# Substitutions in a minibinder against a putative chitinase

The target is a putative chitinase from the Bacteroidota/Chlorobiota group.

Target sequence: MITKEILKSICPRTRLITVAQYVSSLNLFMANFEISTPLRIRHFIAQLAHESGSFQYVREIASGNAYEGRKDLGNVNAGDGVKFKGRGLIQITGRANYEKCSLALFGDRRLLDNPELLELPDNAVKSAAWFWQSHGLNALADKDDIRAITKRINGGYNGLVDRMAFYDIAKTSI

Starting binder sequence: MIDFREYLDRLVALVRESERNGGRVSPDLKRRAEELARSYPREEPVRIPAFGFNAIDELLAAA

Predicted complex (target, then binder):
Amino acid sequence: MITKEILKSICPRTRLITVAQYVSSLNLFMANFEISTPLRIRHFIAQLAHESGSFQYVREIASGNAYEGRKDLGNVNAGDGVKFKGRGLIQITGRANYEKCSLALFGDRRLLDNPELLELPDNAVKSAAWFWQSHGLNALADKDDIRAITKRINGGYNGLVDRMAFYDIAKTSI
Amino acid sequence: MIDFREYLDRLVALVRESERNGGRVSPDLKRRAEELARSYPREEPVRIPAFGFNAIDELLAAA
């Protein structure tokens, strides 16, 4: 469905080799998670582009200290905020979310032992597609509701202008 | 004001500079972080803020 040229057109400042590493995984897991219409794909790619800094970053650049002790994230053990900081293309964050993600992707808790596995291209994509489907984002994409999508991913509207800019480009290529 | 992509690129550069210095934030690096923070609008608080906002706050909080 999508190509490295399409991703490069959406993310022109990112090197072709960097975006290309995700193409096979994106096509596979978008199909698997029913992100399969142009409208769904445009919204998915736009949000990932924003969350990953144009597909450049699969690990939060901050330390994770801001998440220490966050019970709403399940970060109840010392060091959990740092250990379970945002990873993947959609920034899975927090012990509880890592556990849910691990069970969904692998049927075990390997991401609690090795959170860095989410930085591998296949896992970075699969976790994003899983998150998208499990949070009902396909239904919001069908309504073309980028604000509701942003609210569900971010909890607010951080970066909405940037997400909309990616979406506008994606409409021309997808 | 700069756009988010330029903000993020510059922020990453500052974080990488701090990392090369063992995590230390010199007075000059902190001044540049302060200038960067003013170049992009601060957005409303959320439970899990955009990852760029945690990083800028860490640079600004360093002694």

Each variant's structure and change in binding are computed predictions, not measurements.

1. The first variant combines Glu43Asp, Glu44Gln and Glu58Arg. The binder's loop residues Glu43 and Glu44 meet target Asn158, while Glu58, on helix 3, lies against target Ala62 and hydrogen-bonds to Ser63. Prediction places the variant far below the starting design, which remains the parent sequence. No reliable bound arrangement emerges, so the contacts cannot tell us which substitution is responsible.

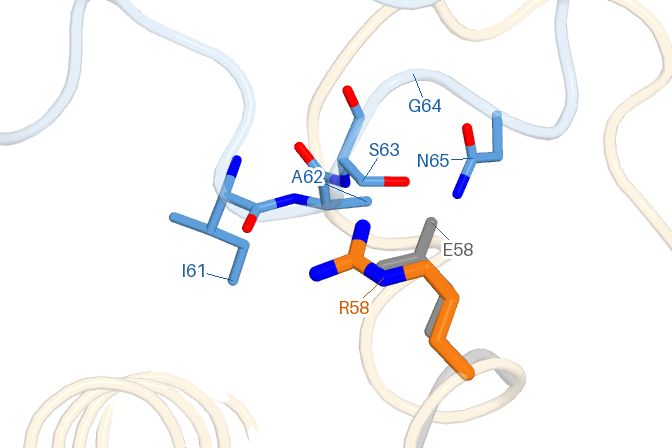
Glu58Arg, overlaid on the parent's pose near target Ala62 and Ser63, with the old side chain gray, the new one orange and target residues blue. Only one of the repeated predictions is pictured each time, with dashes for its possible hydrogen bonds; the text goes by what most predictions agree on, which may be fewer bonds.

2. Next come Phe4Asp, Asp9Asn and Arg47Asn. On helix 1, Phe4 rests against target His50 and Asp162, and Asp9 grazes target Gln56 and Tyr57; loop residue Arg47 forms a salt bridge with target Asp72. Basically, these substitutions push predicted binding sharply downward. Asp4 loses target His50 and sits against the similarly charged Asp162, while the short, neutral Asn47 gives up the salt bridge. Either change could be costly.

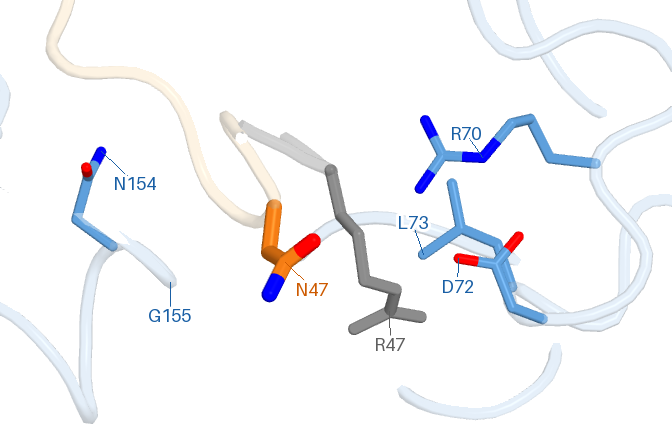
Arg47Asn, with target Arg70, Asp72 and Asn154.

3. This variant carries Asp3Gln, Ile48Leu and Glu58Gln. Asp3 pairs with target Arg13, loop residue Ile48 nestles among target Tyr67, Leu73 and Thr93, and Glu58 holds target Ser63. Owing to the three together, the modelled complex weakens. Gln3 has no stable partner, Gln58 keeps its hydrogen bonds, and Leu48 shifts to target Asn154. Isoleucine's branching may suit the largely hydrophobic patch better, though its effect is not isolated.

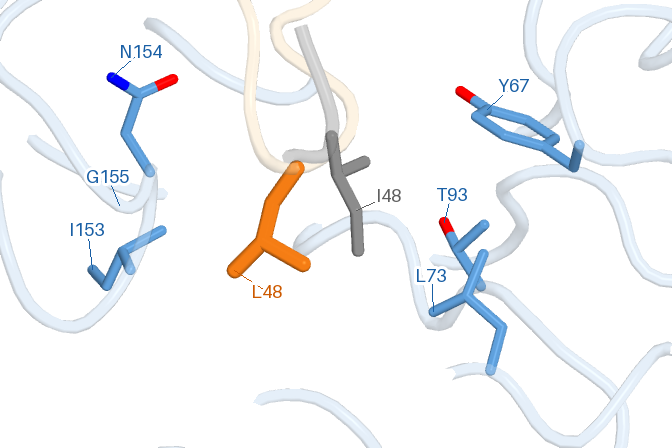
Ile48Leu, with target Tyr67, Leu73, Thr93 and Asn154.

4. Pro49Arg, Asn54His and Glu58Asp alter the loop and helix 3. Pro49 only brushes target Tyr67, Asn54 hydrogen-bonds to target Glu60 and Tyr67, and Glu58 contacts target Ala62 and Ser63. Modelling against the target places this set below the parent sequence. Arg49 reaches the backbone of target Ile90 and Gln91, but His54 trades its hydrogen bonds for packing and Asp58 loses its packing. The arginine's new bonds apparently fail to offset the other changes.

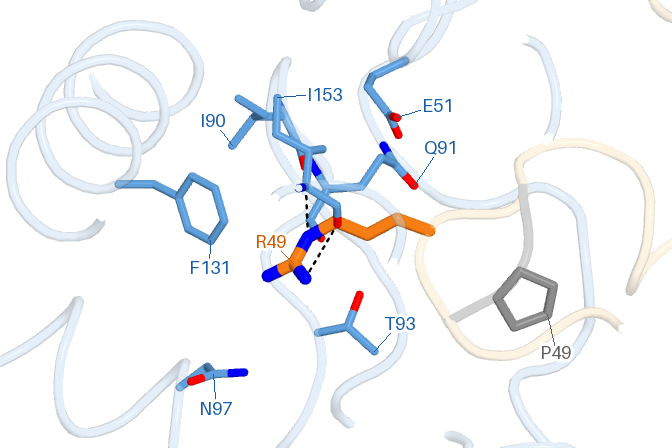
Pro49Arg, with the parent overlaid on the new pose near target Ile90, Gln91, Phe131 and Ile153.

5. Val46Gly removes a loop side chain that leans on target Asn154. In essence, this moves predicted binding neither up nor down, and the parent sequence is kept. Gly46 only skims the target, while neighbouring Arg47 gains a backbone-to-backbone hydrogen bond with target Asn154. Perhaps the valine contributes little, or a more flexible loop compensates for its loss.

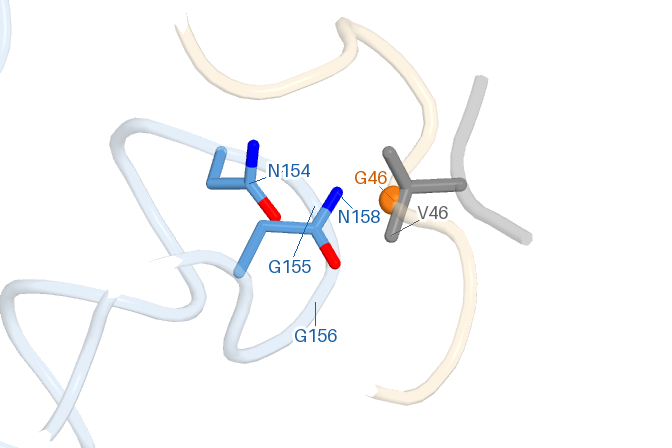
Val46Gly, with target Asn154, Gly155, Gly156 and Asn158.

6. Leu11Tyr replaces a helix 1 leucine that touches target Ile61. With this substitution, the complex is predicted to weaken. Tyr11 finds no lasting contact, and the binder's Val15 meets Ile61 instead. The larger, rigid ring probably fits this spot less well than leucine does.

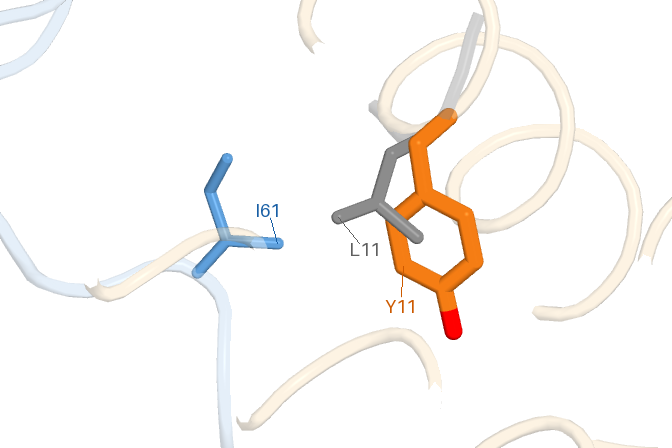
Leu11Tyr, with target Ile61.

7. Arg5Glu reverses the charge of a helix 1 residue that pairs with target Asp162 and lies against Phe166. The calculation puts it about level with the parent sequence, and it is not adopted. Glu5 stays near both residues, now also touching target Arg13 and hydrogen-bonding to target Ser54. These additions may balance the repulsion from Asp162.

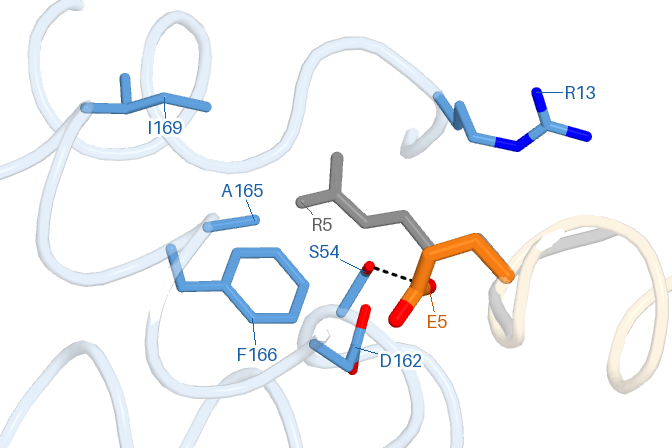
Arg5Glu, with target Arg13, Ser54, Asp162 and Phe166.

8. Glu58Asp now appears alone, shortening the side chain that lies along target Ala62 and Ser63. Put simply, it pushes predicted binding downward. Asp58 retains the charge and the hydrogen bonds to Ser63 but no longer packs against either residue. That suggests glutamate's extra methylene matters, although contacts also shift elsewhere, including loss of the binder's Arg5 salt bridge.

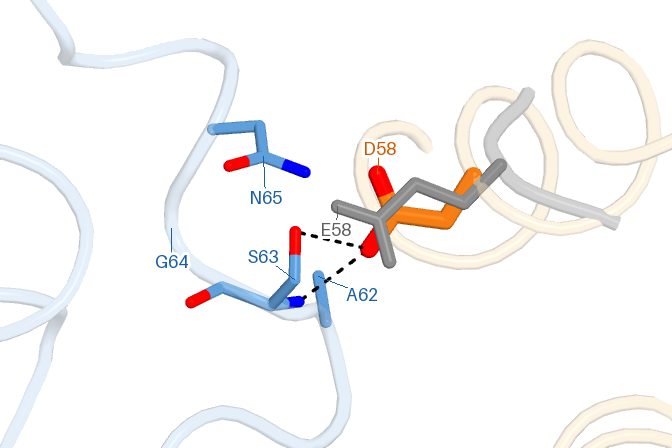
Glu58Asp, with target Ala62, Ser63, Gly64 and Asn65.

9. Arg5Lys, Arg47Glu and Glu58Ala change the residues that engage target Asp162, Asp72 and Ser63, respectively. As a result, the modelled complex weakens greatly. Lys5 preserves its salt bridge, but Glu47 cannot pair with the acidic Asp72, and Ala58 has no side-chain group to bond with Ser63. Binder Ile48 also slips off target Tyr67 and Thr93. Positions 47 and 58 seem the likelier causes.

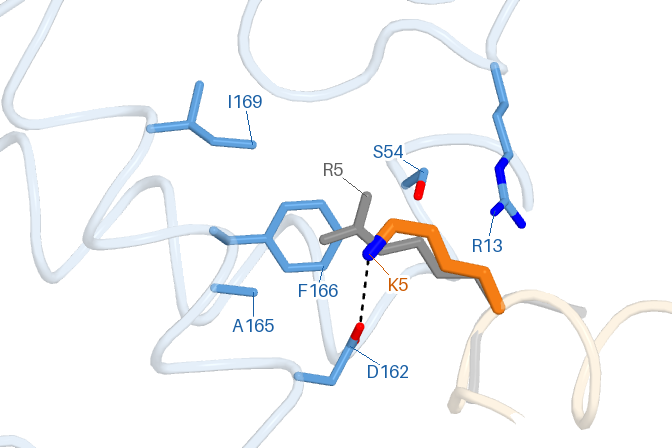
Arg5Lys, with target Arg13, Asp162 and Phe166.

10. Phe4His, Lys30Arg and Phe51Met come together. Phe4 contacts target His50 and Asp162, Lys30 on helix 2 has no regular target partner, and loop residue Phe51 sits against target Tyr57, Glu60 and Ile61. Prediction places the variant above the parent sequence, so all three are carried forward. His4 keeps the same neighbours and Arg30 stays uninvolved. Met51 exchanges target Glu60 for Gln91, and binder Arg5 turns from target Asp162 to hydrogen-bond with Arg13, Thr14 and Gln56. A flexible methionine may settle in better than a ring, but this variant alone cannot assign credit.

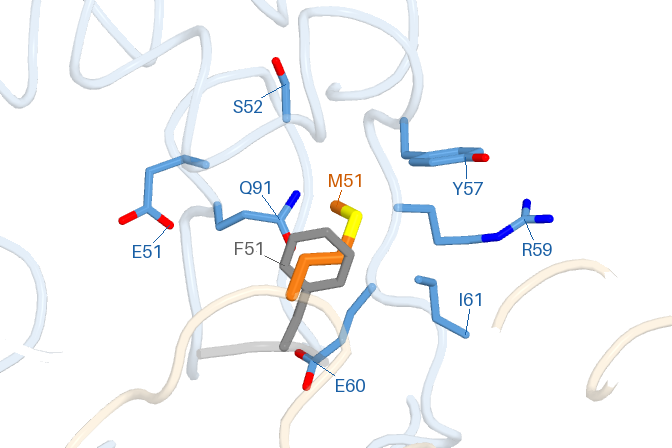
Phe51Met, with target Tyr57, Glu60, Ile61 and Gln91.

11. Met51Phe restores the ring where methionine touches target Tyr57, Ile61 and Gln91. Basically, the reversal drives predicted binding down. Phe51 now makes no persistent contact, and binder Arg5 returns to target Asp162 and Phe166. This isolates a benefit of methionine in the new parent sequence. Since phenylalanine did pack here in the starting design, its fit probably depends on the rest of the binder.

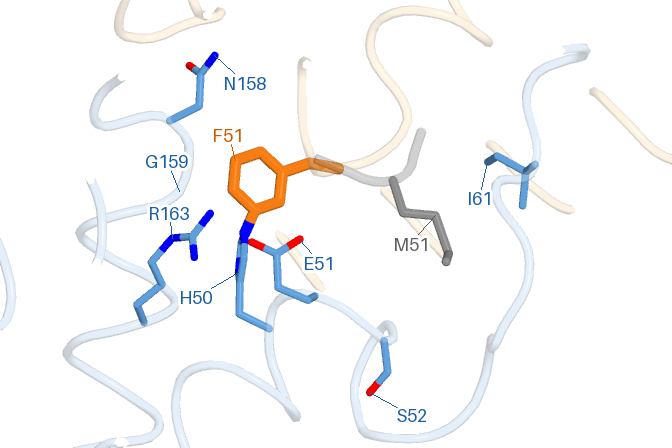
Met51Phe, with target His50, Glu51, Ser52 and Ile61.

12. Tyr7Phe, Arg16Glu and Ser18Ala all lie on helix 1, where Arg16 grazes target Tyr57 and the other two have no consistent target contact. Owing to this set, the predicted complex strengthens, and the variant becomes the parent sequence. None of the new residues holds the target, but binder Glu6 gains a salt bridge with target Arg13, and Arg5 reaches target Gly53. The effect may be indirect, perhaps through helix stability or positioning, since alanine favors helices more than serine does.

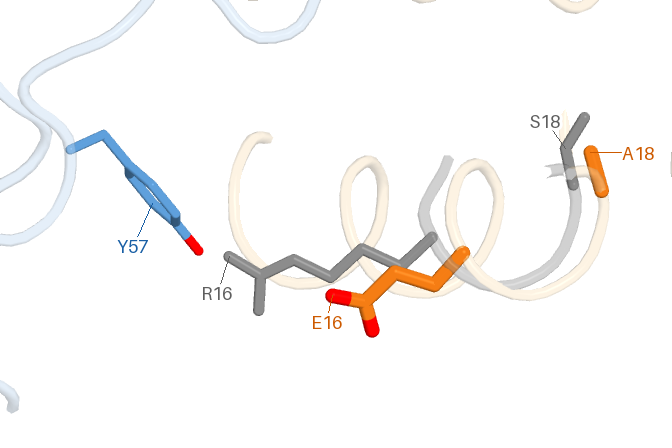
Arg16Glu and Ser18Ala, with target Tyr57.

13. The next set is Asp3Thr, His4Phe and Met51Leu. Asp3 pairs with target Arg13, His4 touches target His50 and hydrogen-bonds to its backbone, and Met51 contacts target Tyr57, Ile61 and Gln91. Modelling places the variant far below the parent sequence. Phe4 still packs but cannot make histidine's hydrogen bond, and Leu51 meets target Ser52 in place of Gln91. Both are plausible costs, as is binder Arg5 leaving target Gly53.

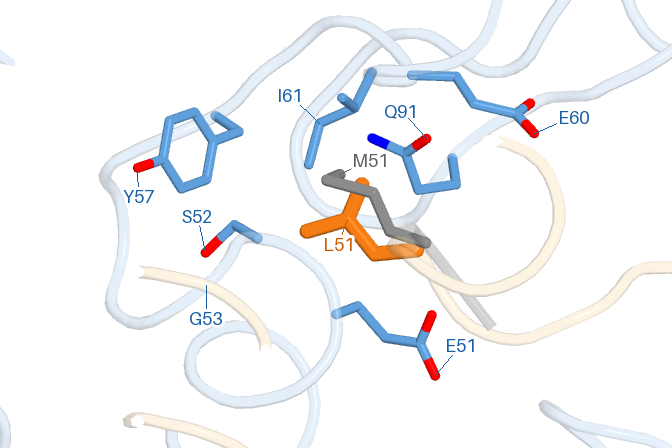
Met51Leu, with target Ser52, Tyr57, Ile61 and Gln91.

14. Asp3Glu, Asp9Met and Arg47Trp replace three charged residues. Asp3 and Arg47 form salt bridges with target Arg13 and Asp72, and Asp9 hydrogen-bonds to target Tyr57. Taken together, the substitutions send predicted binding steeply downward. Glu3 keeps its bridge, but Met9 only brushes the surface. Trp47 retains the backbone bond to target Arg70 and leans on Gly155 while losing Asp72. Hydrophobic bulk seems a poor replacement for these polar contacts.

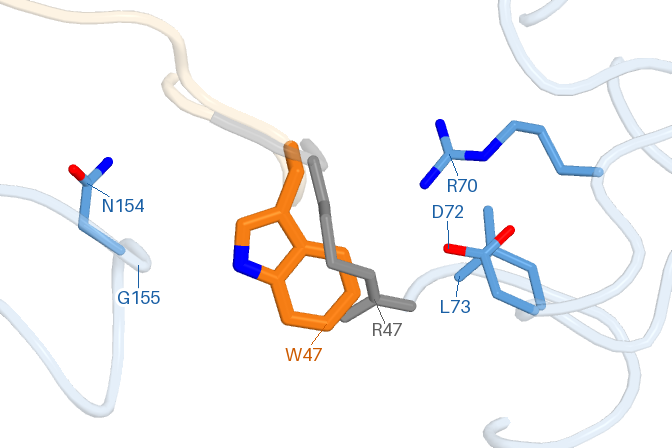
Arg47Trp, with target Arg70, Asp72 and Gly155.

15. Leu8Pro, Val12Asn and Ala55Met involve a hydrophobic cluster: Leu8 and Val12 on helix 1 cover target Tyr57 and Ile61, and Ala55 on helix 3 meets target Ile61 and Ala62. With these changes, the complex is expected to weaken severely. The binder has no dependable placement, leaving only chemistry to go on. Proline could disrupt the helix, asparagine puts a polar group on a greasy surface, and methionine may crowd the space alanine occupies.

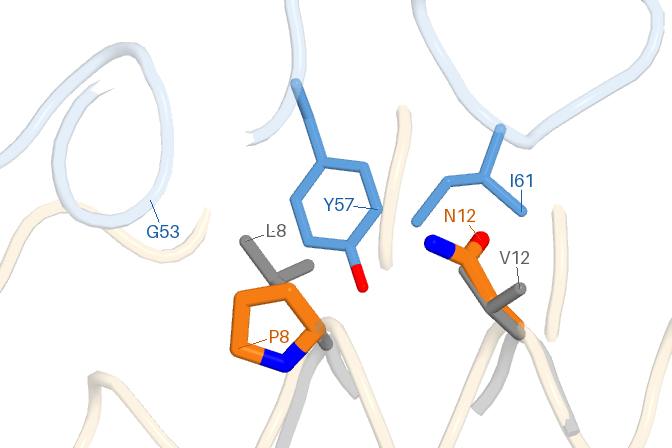
Leu8Pro and Val12Asn, overlaid on the parent's pose near target Gly53, Tyr57 and Ile61.

16. Asp3Thr and His4Phe return, this time with Met51Phe. The parent residues contact target Arg13, His50 and the site around Gln91, respectively. The calculation ranks this variant far below the parent sequence. Thr3 has no firm partner, and Phe4 again lacks the bond to the target backbone. Phe51 touches the same residues as methionine, so merely reaching Gln91 appears insufficient. Binder Arg5 also leaves target Thr14 and Gly53.

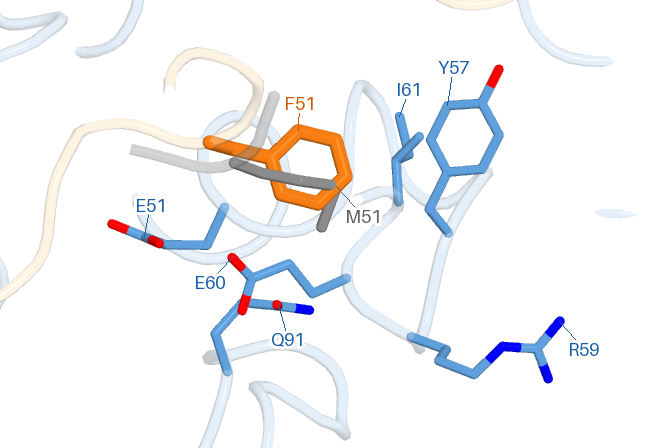
Met51Phe, with target Tyr57, Ile61 and Gln91.

17. Here His4Phe and Met51Phe accompany Ile56Leu. His4 bonds to target His50, Met51 rests on target Tyr57, Ile61 and Gln91, and Ile56 on helix 3 has no sustained target contact. In short, the combination pushes predicted binding far downward. Both rings pack, Leu56 stays uninvolved, and the His50 hydrogen bond is gone. Asp3 is intact this time, which points toward the substitutions at 4 and 51, though His4Phe is never tested alone.

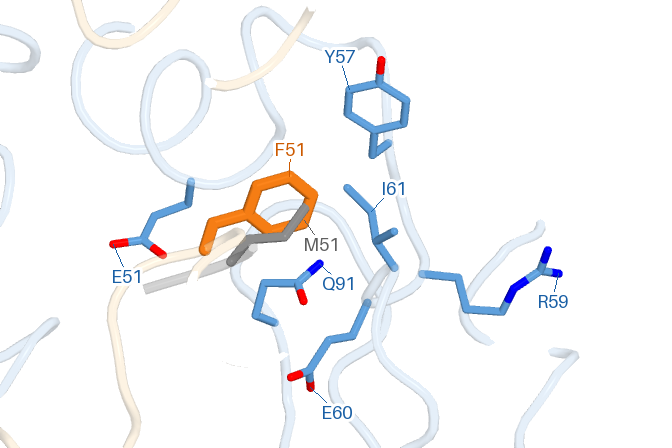
Met51Phe, with target Tyr57, Glu60, Ile61 and Gln91.

18. Arg47Lys exchanges one positive side chain for another. Arg47 forms a salt bridge with target Asp72, hydrogen-bonds to that residue's backbone, and uses its own backbone to bond with target Arg70. Owing to this one substitution, the modelled complex weakens drastically. No trustworthy bound structure remains to inspect. Charge alone seems inadequate; arginine's longer reach and flat guanidinium group, which can donate hydrogen bonds in several directions, probably matter.

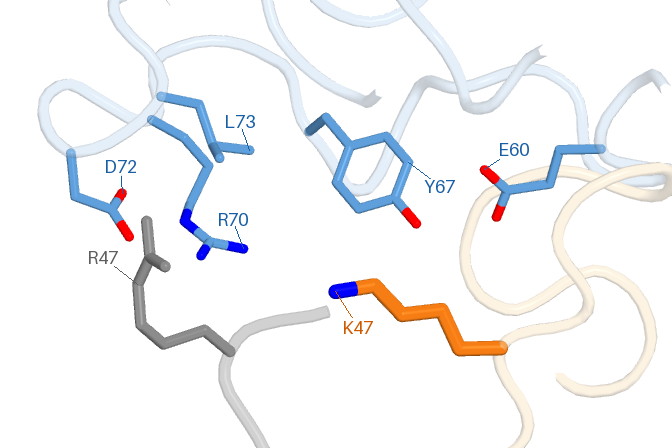
Arg47Lys, overlaid on the parent's pose near target Arg70, Asp72 and Leu73.

19. Asp3Thr is made alone, in the loop preceding helix 1. Asp3 pairs with target Arg13 but also lies close to the negatively charged target Asp162. Prediction places the variant above the parent sequence, and it is kept. Thr3 gives up the salt bridge and only grazes Asp162, so relief from repulsion may outweigh the lost pairing. Its earlier poor showings therefore probably reflect the accompanying substitutions at 4 and 51.

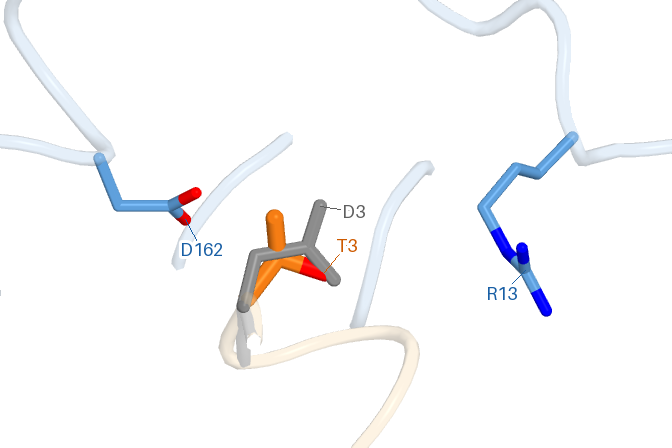
Asp3Thr, with target Arg13 and Asp162.

This last variant is the best overall, with a confidently modelled interface and predicted binding far better than the starting design's. It carries Asp3Thr, Phe4His, Tyr7Phe, Arg16Glu, Ser18Ala, Lys30Arg and Phe51Met.

Final binder sequence: MITHREFLDRLVALVEEAERNGGRVSPDLRRRAEELARSYPREEPVRIPAMGFNAIDELLAAA

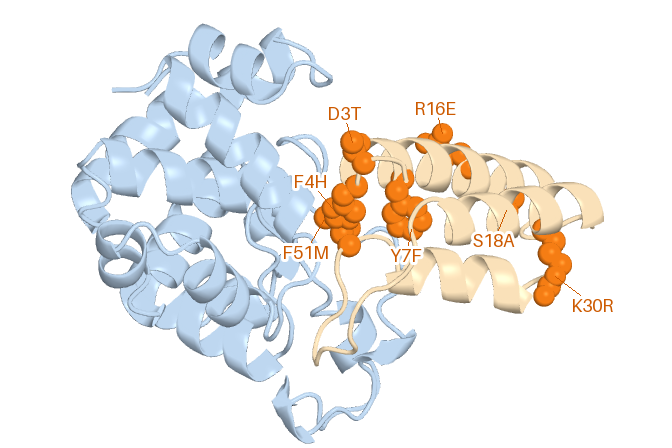
The whole final complex, with the target pale blue, the binder pale orange and side chains that differ from the start as orange spheres.

The predictions favor a binder that covers target Tyr57 and Ile61 with nonaromatic hydrophobic side chains: Leu8, Val12, Ala55 and a flexible Met51. Binder Ile48 covers a second patch at target Tyr67, Leu73 and Thr93. Among the polar contacts, single substitutions give the clearest support to arginine at 47, facing target Asp72, and the full length of glutamate at 58, along target Ala62 and Ser63. The best design also keeps Asn54 bonded to target Glu60 and Tyr67, and Glu43 and Glu44 beside target Asn158, though these are only varied in combinations.

Near the binder's amino terminus, the predictions favor neutral threonine at 3 and, less certainly, histidine at 4 to bond with the backbone of target His50. Binder Arg5, Glu6 and Asp9 gather around target Arg13. Positions 5 and 46 each tolerate a substantial change, at least in the starting design. The predictions argue against replacing Arg47 even with lysine, shortening Glu58, placing aromatic rings at 11 or 51, and combining helix-breaking, polar and bulky substitutions in the hydrophobic cluster.